The starting design is a helical minibinder of 63 residues, and its target is a nitrogen regulatory protein from Alphaproteobacteria.

Target sequence: MEIDSFLDQGSILLDLKSSSKRQALMEISKRMADTNDLSEREIFDVLLEREKLGSTGIGQGIAIPHGKLKGLDKITGCFIRLNKAIDFESIDKKPVDLMFLLLAPEDSGVQHLKALALMSRIMGNKSFCNKLRSSESAESIFLLLTKKQGSKAA

Starting binder: QKIKEALEAFLDAYEKGEKPDPEEILKSSDFDYDDEEFVKALKDFVKNGGSEEDFERLIRLII

Structure prediction before any mutation:
């Protein structure tokens, strides 16, 4: 599974302003709804219900909010860099400034889990995340995220 | 990091209709991990046909 199958340049939100987990999820839900012709309320409800089961903040300033959404045709991702890190109740108690959000069709089977596993592995790379933090444009971030893994090693 | 790669390989095999053994996938994925809870979660996921409950359990273990 490749990241460009569920991410495009328009799905990259840089320097998003938010003061709380709830506000961040609301703003992202609005942007995803507008971009994908989806229901903002349904997206927000799905994401918030998932957070109630346990924070998706995986540590080191990273969160991977996710959920299954009715009416969605394919796995749809959104990358977010916050203007200022916020409390996300992460497992390491550090505030979050980078998010990769995933929405999946209700009948996605294992594809949703494969996407989450991929994103968790990529965002677990501290050096790579620092490159994402220092990038100046959505285009640069998109190229970093969609670069083939083998070419990064070269 | 390696557990996530092993999970990706497992899910690829599962999606193709194969019946992967979680213990064999973890051994062959070039990583030395012995988490009984994770292995059981994978076995339950396969046994139950990829149920939503088993999926959420797996997500919690890799997040």
């Amino acid at each position: 599974m490749e990241i460009d199958s569920f991410l495009d340049q328009g799905s990259i939100l840089l320097d998003l302003k938010s003061s709380s987990k709830r506000q961040a999820l609301m703003e992202i839900s609005k942007r995803m709804a507008d971009t994908n012709d989806l229901s903002e309320r349904e997206i927000f409800d799905v994401l918030l219900e998932r957070e109630k089961l346990g924070s998706t903040g995986i540590g080191q300033g990273i969160a991977i909010p996710h959920g299954k959404l009715k009416g969605l045709d394919k796995i749809t991702g959104c990358f977010i860099r916050l203007n200022k890190a916020i409390d996300f109740e992460s497992i390491d108690k550090k505030p979050v400034d980078l998010m990769f959000l995933l929405l999946a069709p209700e009948d996605s089977g294992v594809q949703h889990l494969k996407a989450l596993a991929l994103m968790s592995r990529i965002m677990g790379n501290k050096s790579f995340c620092n490159k994402l933090r220092s990038s100046e444009s959505a285009e640069s971030i998109f190229l970093l995220l969609t670069k083939k893994q083998g070419s990064k090693a070269a | 990091q390696k557990i996530k790669e092993a999970l990706e390989a497992f899910l690829d095999a599962y999606e193709k209709g194969e019946k992967p053994d979680p213990e064999e996938i973890l051994k062959s994925s070039d990583f030395d991990y012995d988490d009984e809870e994770f292995v059981k979660a994978l076995k339950d996921f396969v046994k139950n046909g990829g149920s939503e409950e088993d999926f959420e359990r797996l997500i919690r273990l890799i997040i």

The binder's first helix lies along a target helix, touching it from Val110 to Arg121. Its fourth helix and tail reach target Leu113 and Leu116, along with Leu53, Thr56, Ile64 and His66 nearby. All structures and outcomes here are computed, with each design judged at its predicted interface, and none is measured. Every mutant is built on the incumbent, the best design so far, and compared with it.

## Positions 12 and 55

Is p.Asp12Tyr/p.Phe55Tyr neutral for binding? No, it is predicted to be detrimental. In the incumbent, Asp12 forms a salt bridge with target Lys114, and Phe55 rests on target His112 and Leu113. The changes remove a charge and add a hydroxyl to that ring. The mutant cannot be placed reliably, so either could be responsible.

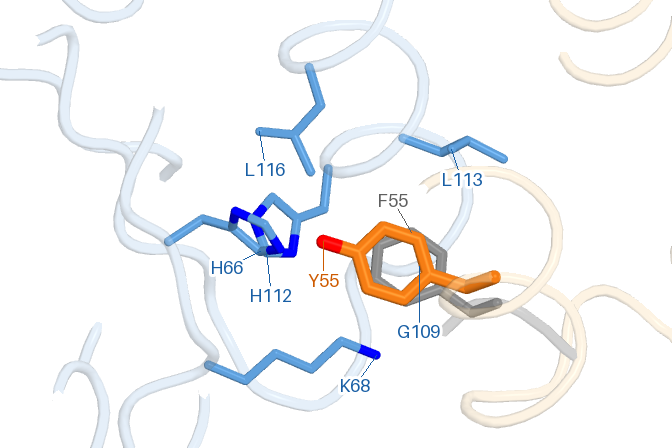
Close-up of p.Phe55Tyr near target His112 and Leu113, with the old side chain gray, the new one orange and target residues blue. Here and below, any dashes link polar atoms that lie close in one sampled model; the discussion ignores those that don't recur across predictions.

## Positions 11 and 15

Would p.Leu11Val/p.Glu15Met hurt the binder's grip? Yes, binding is expected to weaken. Leu11 nestles against target Val110, Leu113 and Lys114, while Glu15 hydrogen-bonds to target Gln111 and pairs with Lys114. No clear pose emerges, but valine's shorter reach and methionine's lack of charge are both plausible costs.

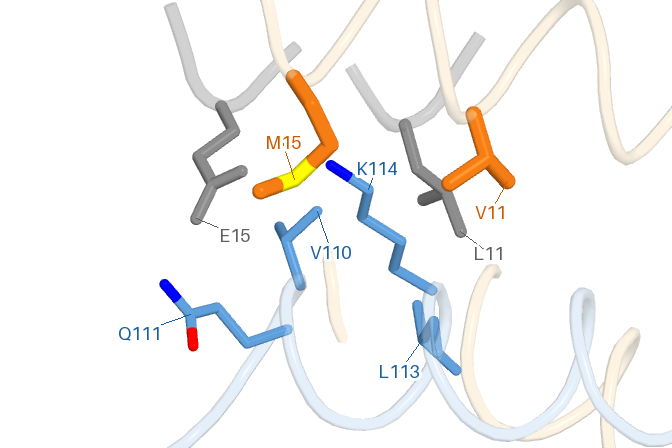
The p.Leu11Val/p.Glu15Met changes beside target Val110, Gln111, Leu113 and Lys114.

## Positions 11 and 63

Is binding preserved in p.Leu11Glu/p.Ile63Met? No, the prediction is reduced binding, with an uncertain placement. Glutamate brings a charge to Leu11's largely greasy surroundings. Flexible methionine replaces the branched Ile63, which leans on target Thr56 and Ile64. Either might loosen the packing.

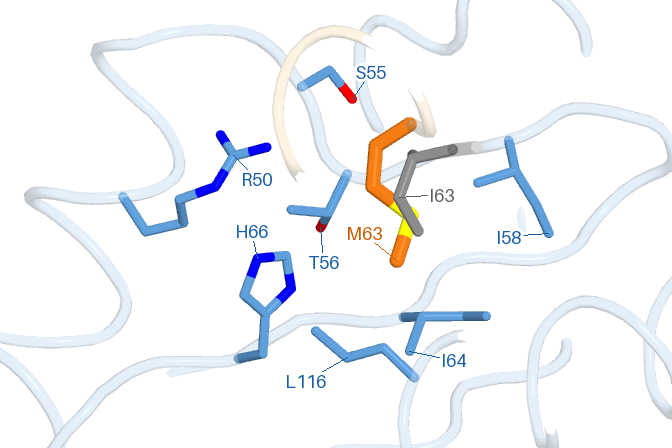
The p.Ile63Met change near target Thr56, Ile64 and His66.

## Positions 5 and 60

What does p.Glu5Met/p.Arg60Gln do to target engagement? It probably weakens it. Glu5 lies against target Arg121, and Arg60 against target Leu53. Losing an acid beside an arginine could matter, as could shortening residue 60, but the modelled complex is too uncertain to tell.

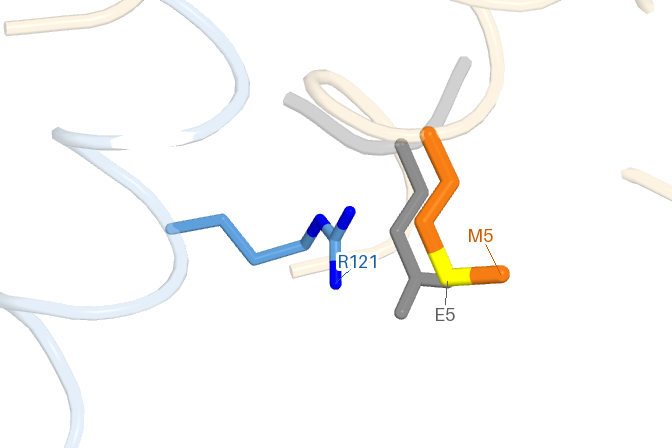
The p.Glu5Met change beside target Arg121.

## Positions 4 and 15

Is p.Lys4Arg/p.Glu15Ser a neutral change? No, it is computed to be harmful, and the binder finds no dependable position. Lys4 touches target Ser120 and Arg121, and arginine keeps a positive charge there. Serine cannot reproduce Glu15's salt bridge to target Lys114, which may contribute.

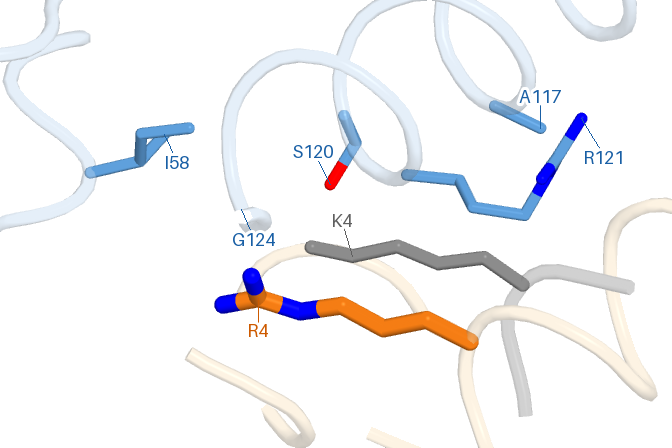
The p.Lys4Arg change near target Ser120 and Arg121.

## Positions 11 and 59

Would p.Leu11Phe/p.Ile59Tyr loosen the binder's hold? Yes, a weaker hold is predicted. Leu11 sits against the target helix, and Ile59 against target His66 and Leu116. Aromatic rings may be too bulky for one or both sites, though there is no trustworthy pose to check.

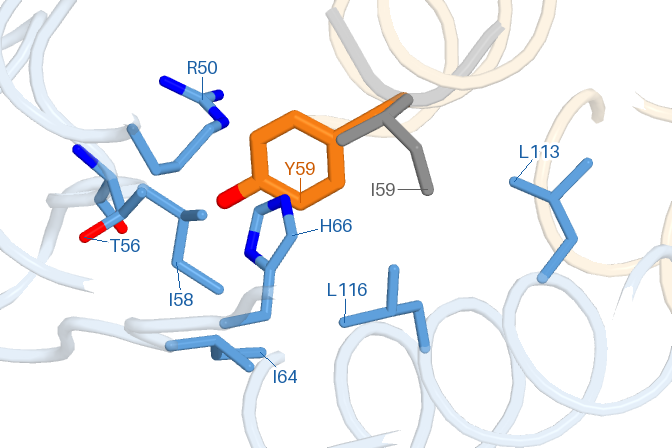
The p.Ile59Tyr change near target His66, Leu113 and Leu116.

## Position 4

Does binding survive p.Lys4Ala? It is predicted to be preserved and improved. Lysine touches target Ser120 and Arg121, whereas alanine here touches only Arg121. The likely benefit is removing a positive charge from beside that arginine, and alanine also suits a helix. This mutant becomes the incumbent.

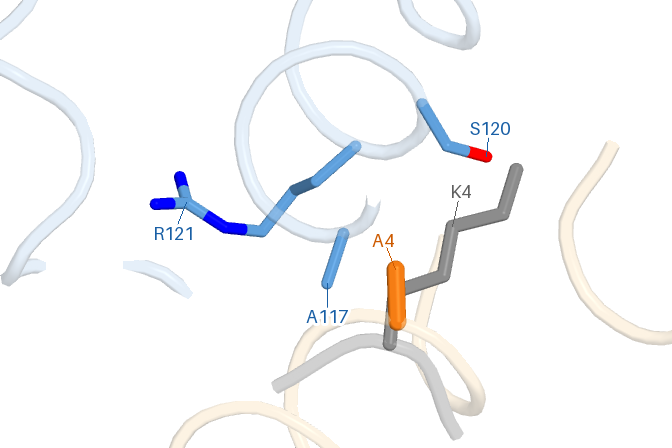
The p.Lys4Ala change near target Ala117, Ser120 and Arg121.

## Position 62

What follows from p.Ile62Gly? Probably much weaker engagement. Ile62 covers target Leu116 and Ala117, and its backbone hydrogen-bonds to target Ser120. With glycine, the binder has no convincing placement. Removing the side chain presumably sacrifices hydrophobic packing and loosens the end of the helix.

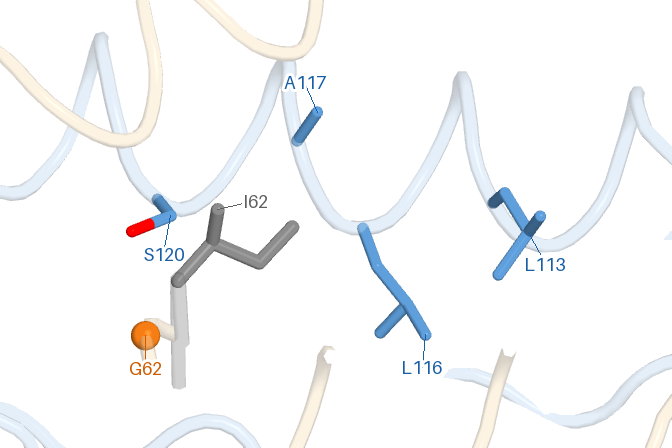
The p.Ile62Gly change beside target Leu116, Ala117 and Ser120.

## Positions 15 and 55

Is p.Glu15Tyr/p.Phe55Trp neutral as far as binding goes? No, it is predicted to be very detrimental. Tyrosine gives up Glu15's charge pairing with target Lys114. Tryptophan enlarges a ring already lying against target Lys68, His112 and Leu113. The pose is unresolved, leaving lost charge and crowding both as candidates.

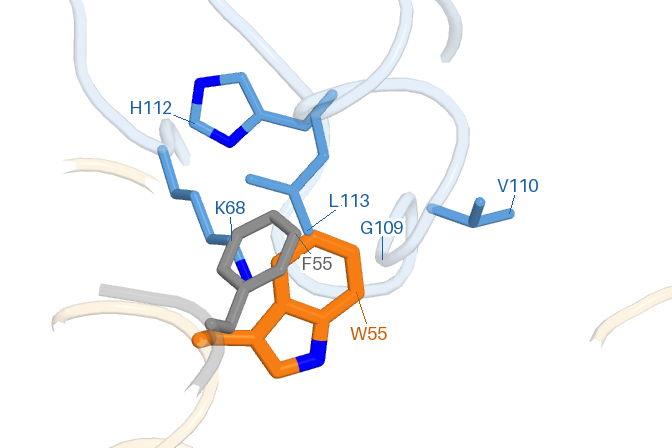
The p.Phe55Trp change near target Lys68, His112 and Leu113.

## Positions 20 and 40

Would p.Pro20Ile/p.Lys40Glu hurt the grip? No, it is predicted to improve it, and both changes are kept. Neither position, one in a loop and one in the third helix, consistently touches the target before or after. Binder Arg60 now sits near target Arg50, a like-charge pairing, so the contacts do not explain the gain. An effect on the binder's fold or overall charge is possible.

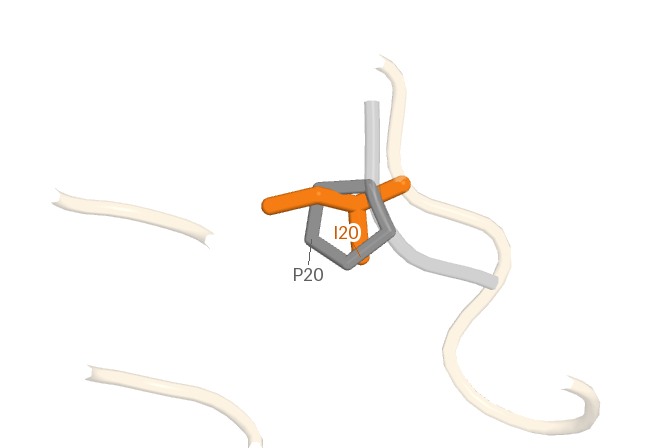
The p.Pro20Ile change, with no target residue close enough to draw.

## Positions 7 and 8

Is binding preserved in p.Leu7Gln/p.Glu8Asp? No, it is expected to fall sharply, and the binder's position becomes unclear. Leu7 meets target Leu113 and Ala117, a nonpolar surface that seems ill suited to glutamine. Glu8 lies across target Ala117 and Leu118 and forms a salt bridge with Arg121. Aspartate keeps the charge but may fall short.

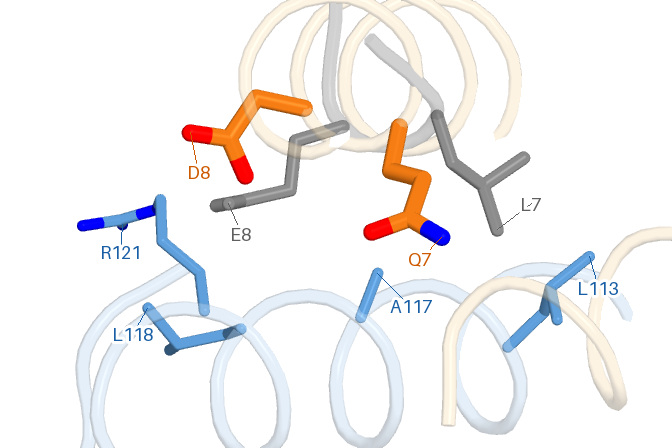
The p.Leu7Gln/p.Glu8Asp mutant laid onto the incumbent's pose, with target Leu113, Ala117, Leu118 and Arg121.

## Positions 15 and 58

How does p.Glu15Lys/p.Leu58Phe affect engagement? It probably weakens it greatly. Lysine puts a positive charge where Glu15 pairs with target Lys114, and phenylalanine adds bulk where Leu58 meets target Leu113. Repulsion and crowding are reasonable guesses, as no reliable complex is predicted.

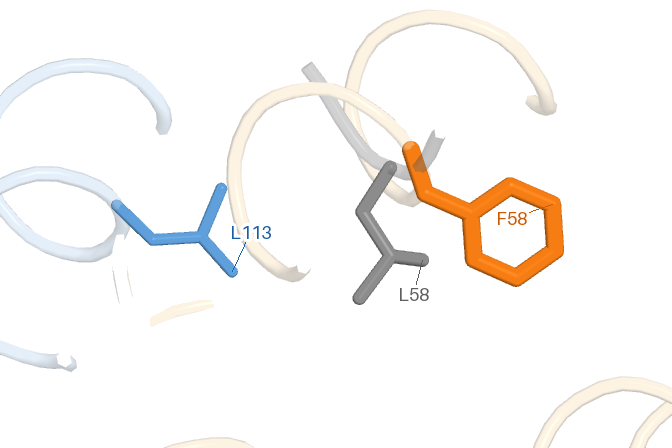
The p.Leu58Phe change beside target Leu113, with the mutant laid onto the incumbent's pose.

## Positions 55 and 62

Is p.Phe55Lys/p.Ile62Tyr neutral? No, the modelled effect is detrimental. Phe55 now rests on target Gly109 and Leu113. Lysine hydrogen-bonds to the Gly109 backbone, but leaves Leu113 and comes near positive target Lys68. Tyr62 only grazes target Ser120, giving up Ile62's hydrogen bond and its packing on Leu116 and Ala117.

Binder Arg60 also loses its hydrogen bond to the backbone of target Leu53 and its proximity to Arg50, while binder Ile63 leaves target Thr56. This end of the binder appears less well seated.

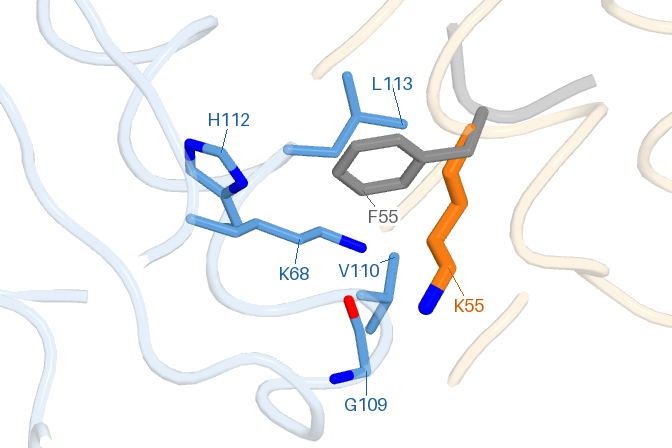
The p.Phe55Lys change near target Lys68, Gly109 and Leu113.

## Positions 5 and 45

Would p.Glu5Met/p.Phe45Tyr hurt the grip? Yes, it is predicted to weaken. Met5 touches target Arg121 as Glu5 does, and Tyr45 settles onto target Leu113, which Phe45 only brushes. Binder Glu56 even gains a salt bridge with target Arg50. However, binder Ile59, Arg60 and Ile63 lose contacts with target His66, Leu53 and Ile64, respectively, which may outweigh those gains.

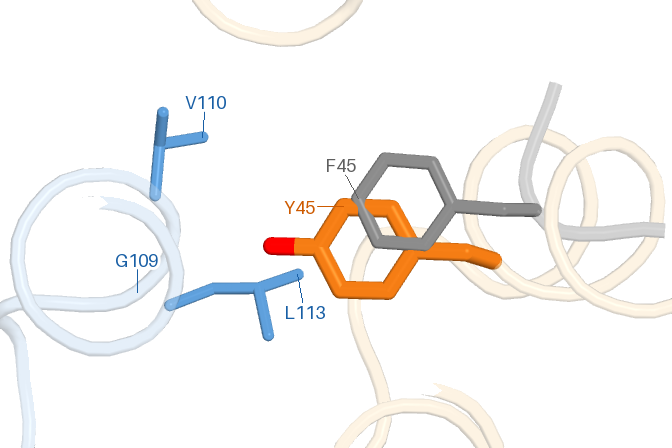
The p.Phe45Tyr change near target Val110 and Leu113.

## Position 52

Is binding maintained with p.Glu52Asp? No, it is computed to drop. Both acids form a salt bridge with target Lys68, and binder Phe45 gains packing on target Leu113, so the contacts offer no clear explanation. Aspartate's shorter reach or poorer fit in a helix may be the cost.

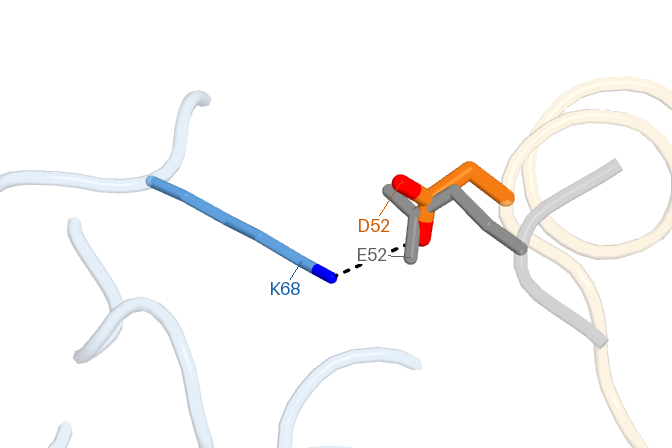
The p.Glu52Asp change beside target Lys68.

## Positions 11 and 60

What is the consequence of p.Leu11Asn/p.Arg60Tyr? Probably far weaker engagement, with no settled pose. Asparagine puts a polar amide where Leu11 meets target Val110, Leu113 and Lys114. Tyrosine removes Arg60's like-charge pairing with target Arg50, but may also forfeit its hydrogen bond to the target's Leu53 backbone. The two effects cannot be separated.

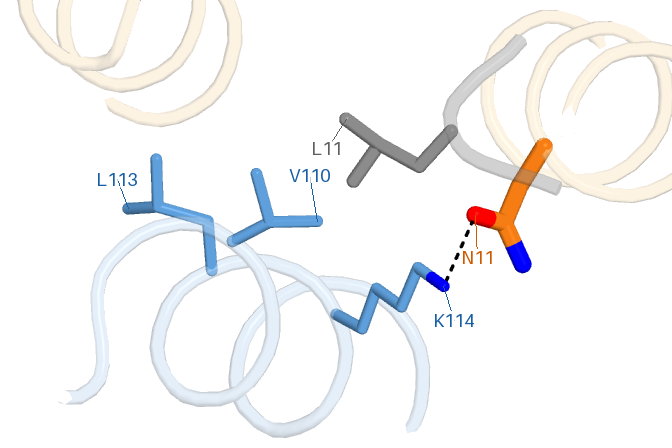
The p.Leu11Asn change beside target Val110, Leu113 and Lys114.

## Positions 1 and 55

Is p.Gln1Ser/p.Phe55Gln neutral for binding? No, it is predicted to be beneficial, and it becomes the incumbent. Residue 1 only skims the target around Arg121 and Gly124 in either form. Gln55 keeps Phe55's contact with target Leu113 but lets go of Gly109, and binder Leu11 and Tyr14 lose target Val110.

The contacts do not account for the gain, and neither change can claim it alone. Glutamine may suit a site near target Lys68 because it is polar without being bulky or positive.

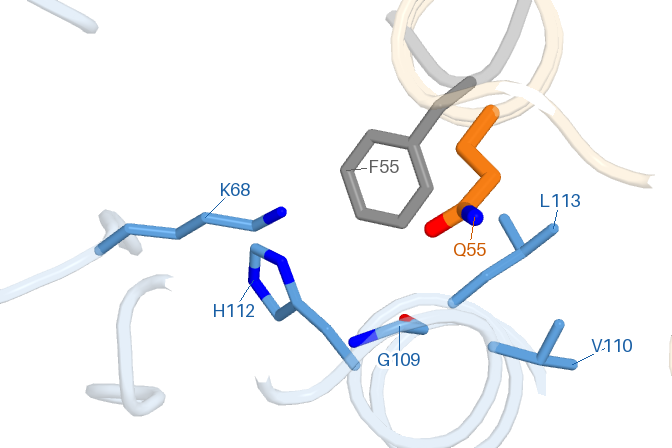
The p.Phe55Gln change near target Lys68, Gly109 and Leu113.

## Positions 1 and 63

Would p.Ser1Asn/p.Ile63Phe hurt the grip? Yes, weaker binding is predicted. Asn1 turns a glancing contact into a hydrogen bond with target Ser120, and binder Gln55 picks up target Gly109. Phe63 touches the same target residues as Ile63: Thr56, Ile58, Ile64, His66 and Leu116. But binder Ile62 loses its backbone hydrogen bond to Ser120, perhaps because Asn1 competes for it or the ring shifts the tail.

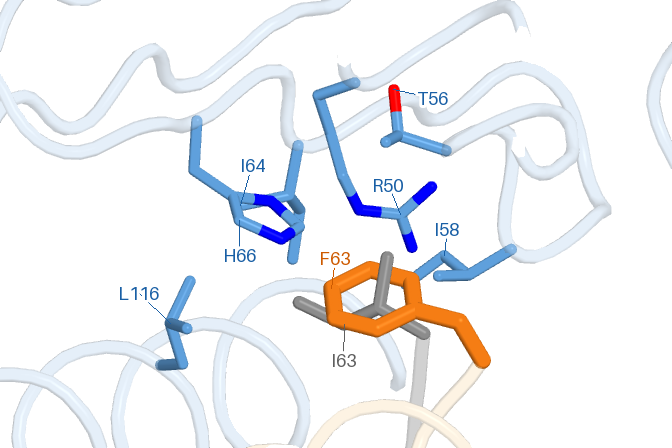
The p.Ile63Phe change among target Thr56, Ile58, Ile64, His66 and Leu116.

## What the predictions favor

The best design overall is p.Gln1Ser/p.Lys4Ala/p.Pro20Ile/p.Lys40Glu/p.Phe55Gln. Its interface is modelled with confidence, and it is predicted to bind far better than the start.

Final binder: SKIAEALEAFLDAYEKGEKIDPEEILKSSDFDYDDEEFVEALKDFVKNGGSEEDQERLIRLII

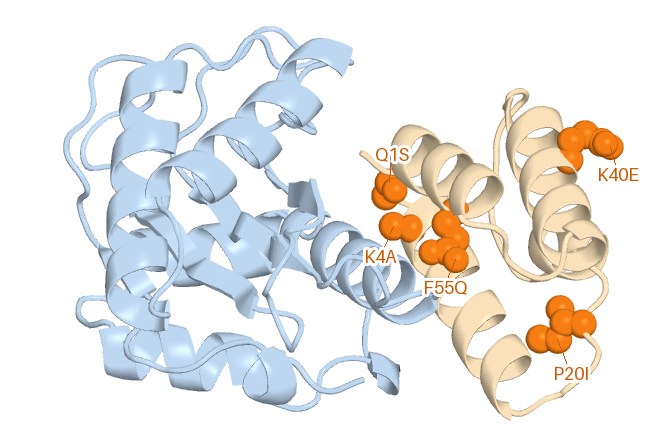
The final complex, with the target pale blue, the binder pale orange and side chains that differ from the start as orange spheres.

The predictions favor an aliphatic core. Binder Leu7, Leu11, Leu58, Ile59 and Ile62 cover the target surface around Leu113, Leu116 and Ala117, while binder Ile63 fits against target Thr56, Ile58 and Ile64. Every mutant with a smaller, polar, aromatic or otherwise altered side chain at these positions fares worse, although only Ile62 is changed alone.

Around that core, they favor acids facing the target's positive charges: binder Glu8 with Arg121, Asp12 and Glu15 with Lys114, and Glu52 with Lys68. At position 52, glutamate does better than aspartate. Binder position 4 prefers alanine to lysine, and position 55 accommodates glutamine, whereas mutants carrying tyrosine, tryptophan or lysine there lose ground, always alongside another change.

The predictions argue against adding positive charge near target Lys68, Lys114 or Arg121, and against stripping or enlarging the core side chains. They also discourage gaining a contact at the expense of the backbone hydrogen bonds that link binder Arg60 to target Leu53 and binder Ile62 to target Ser120.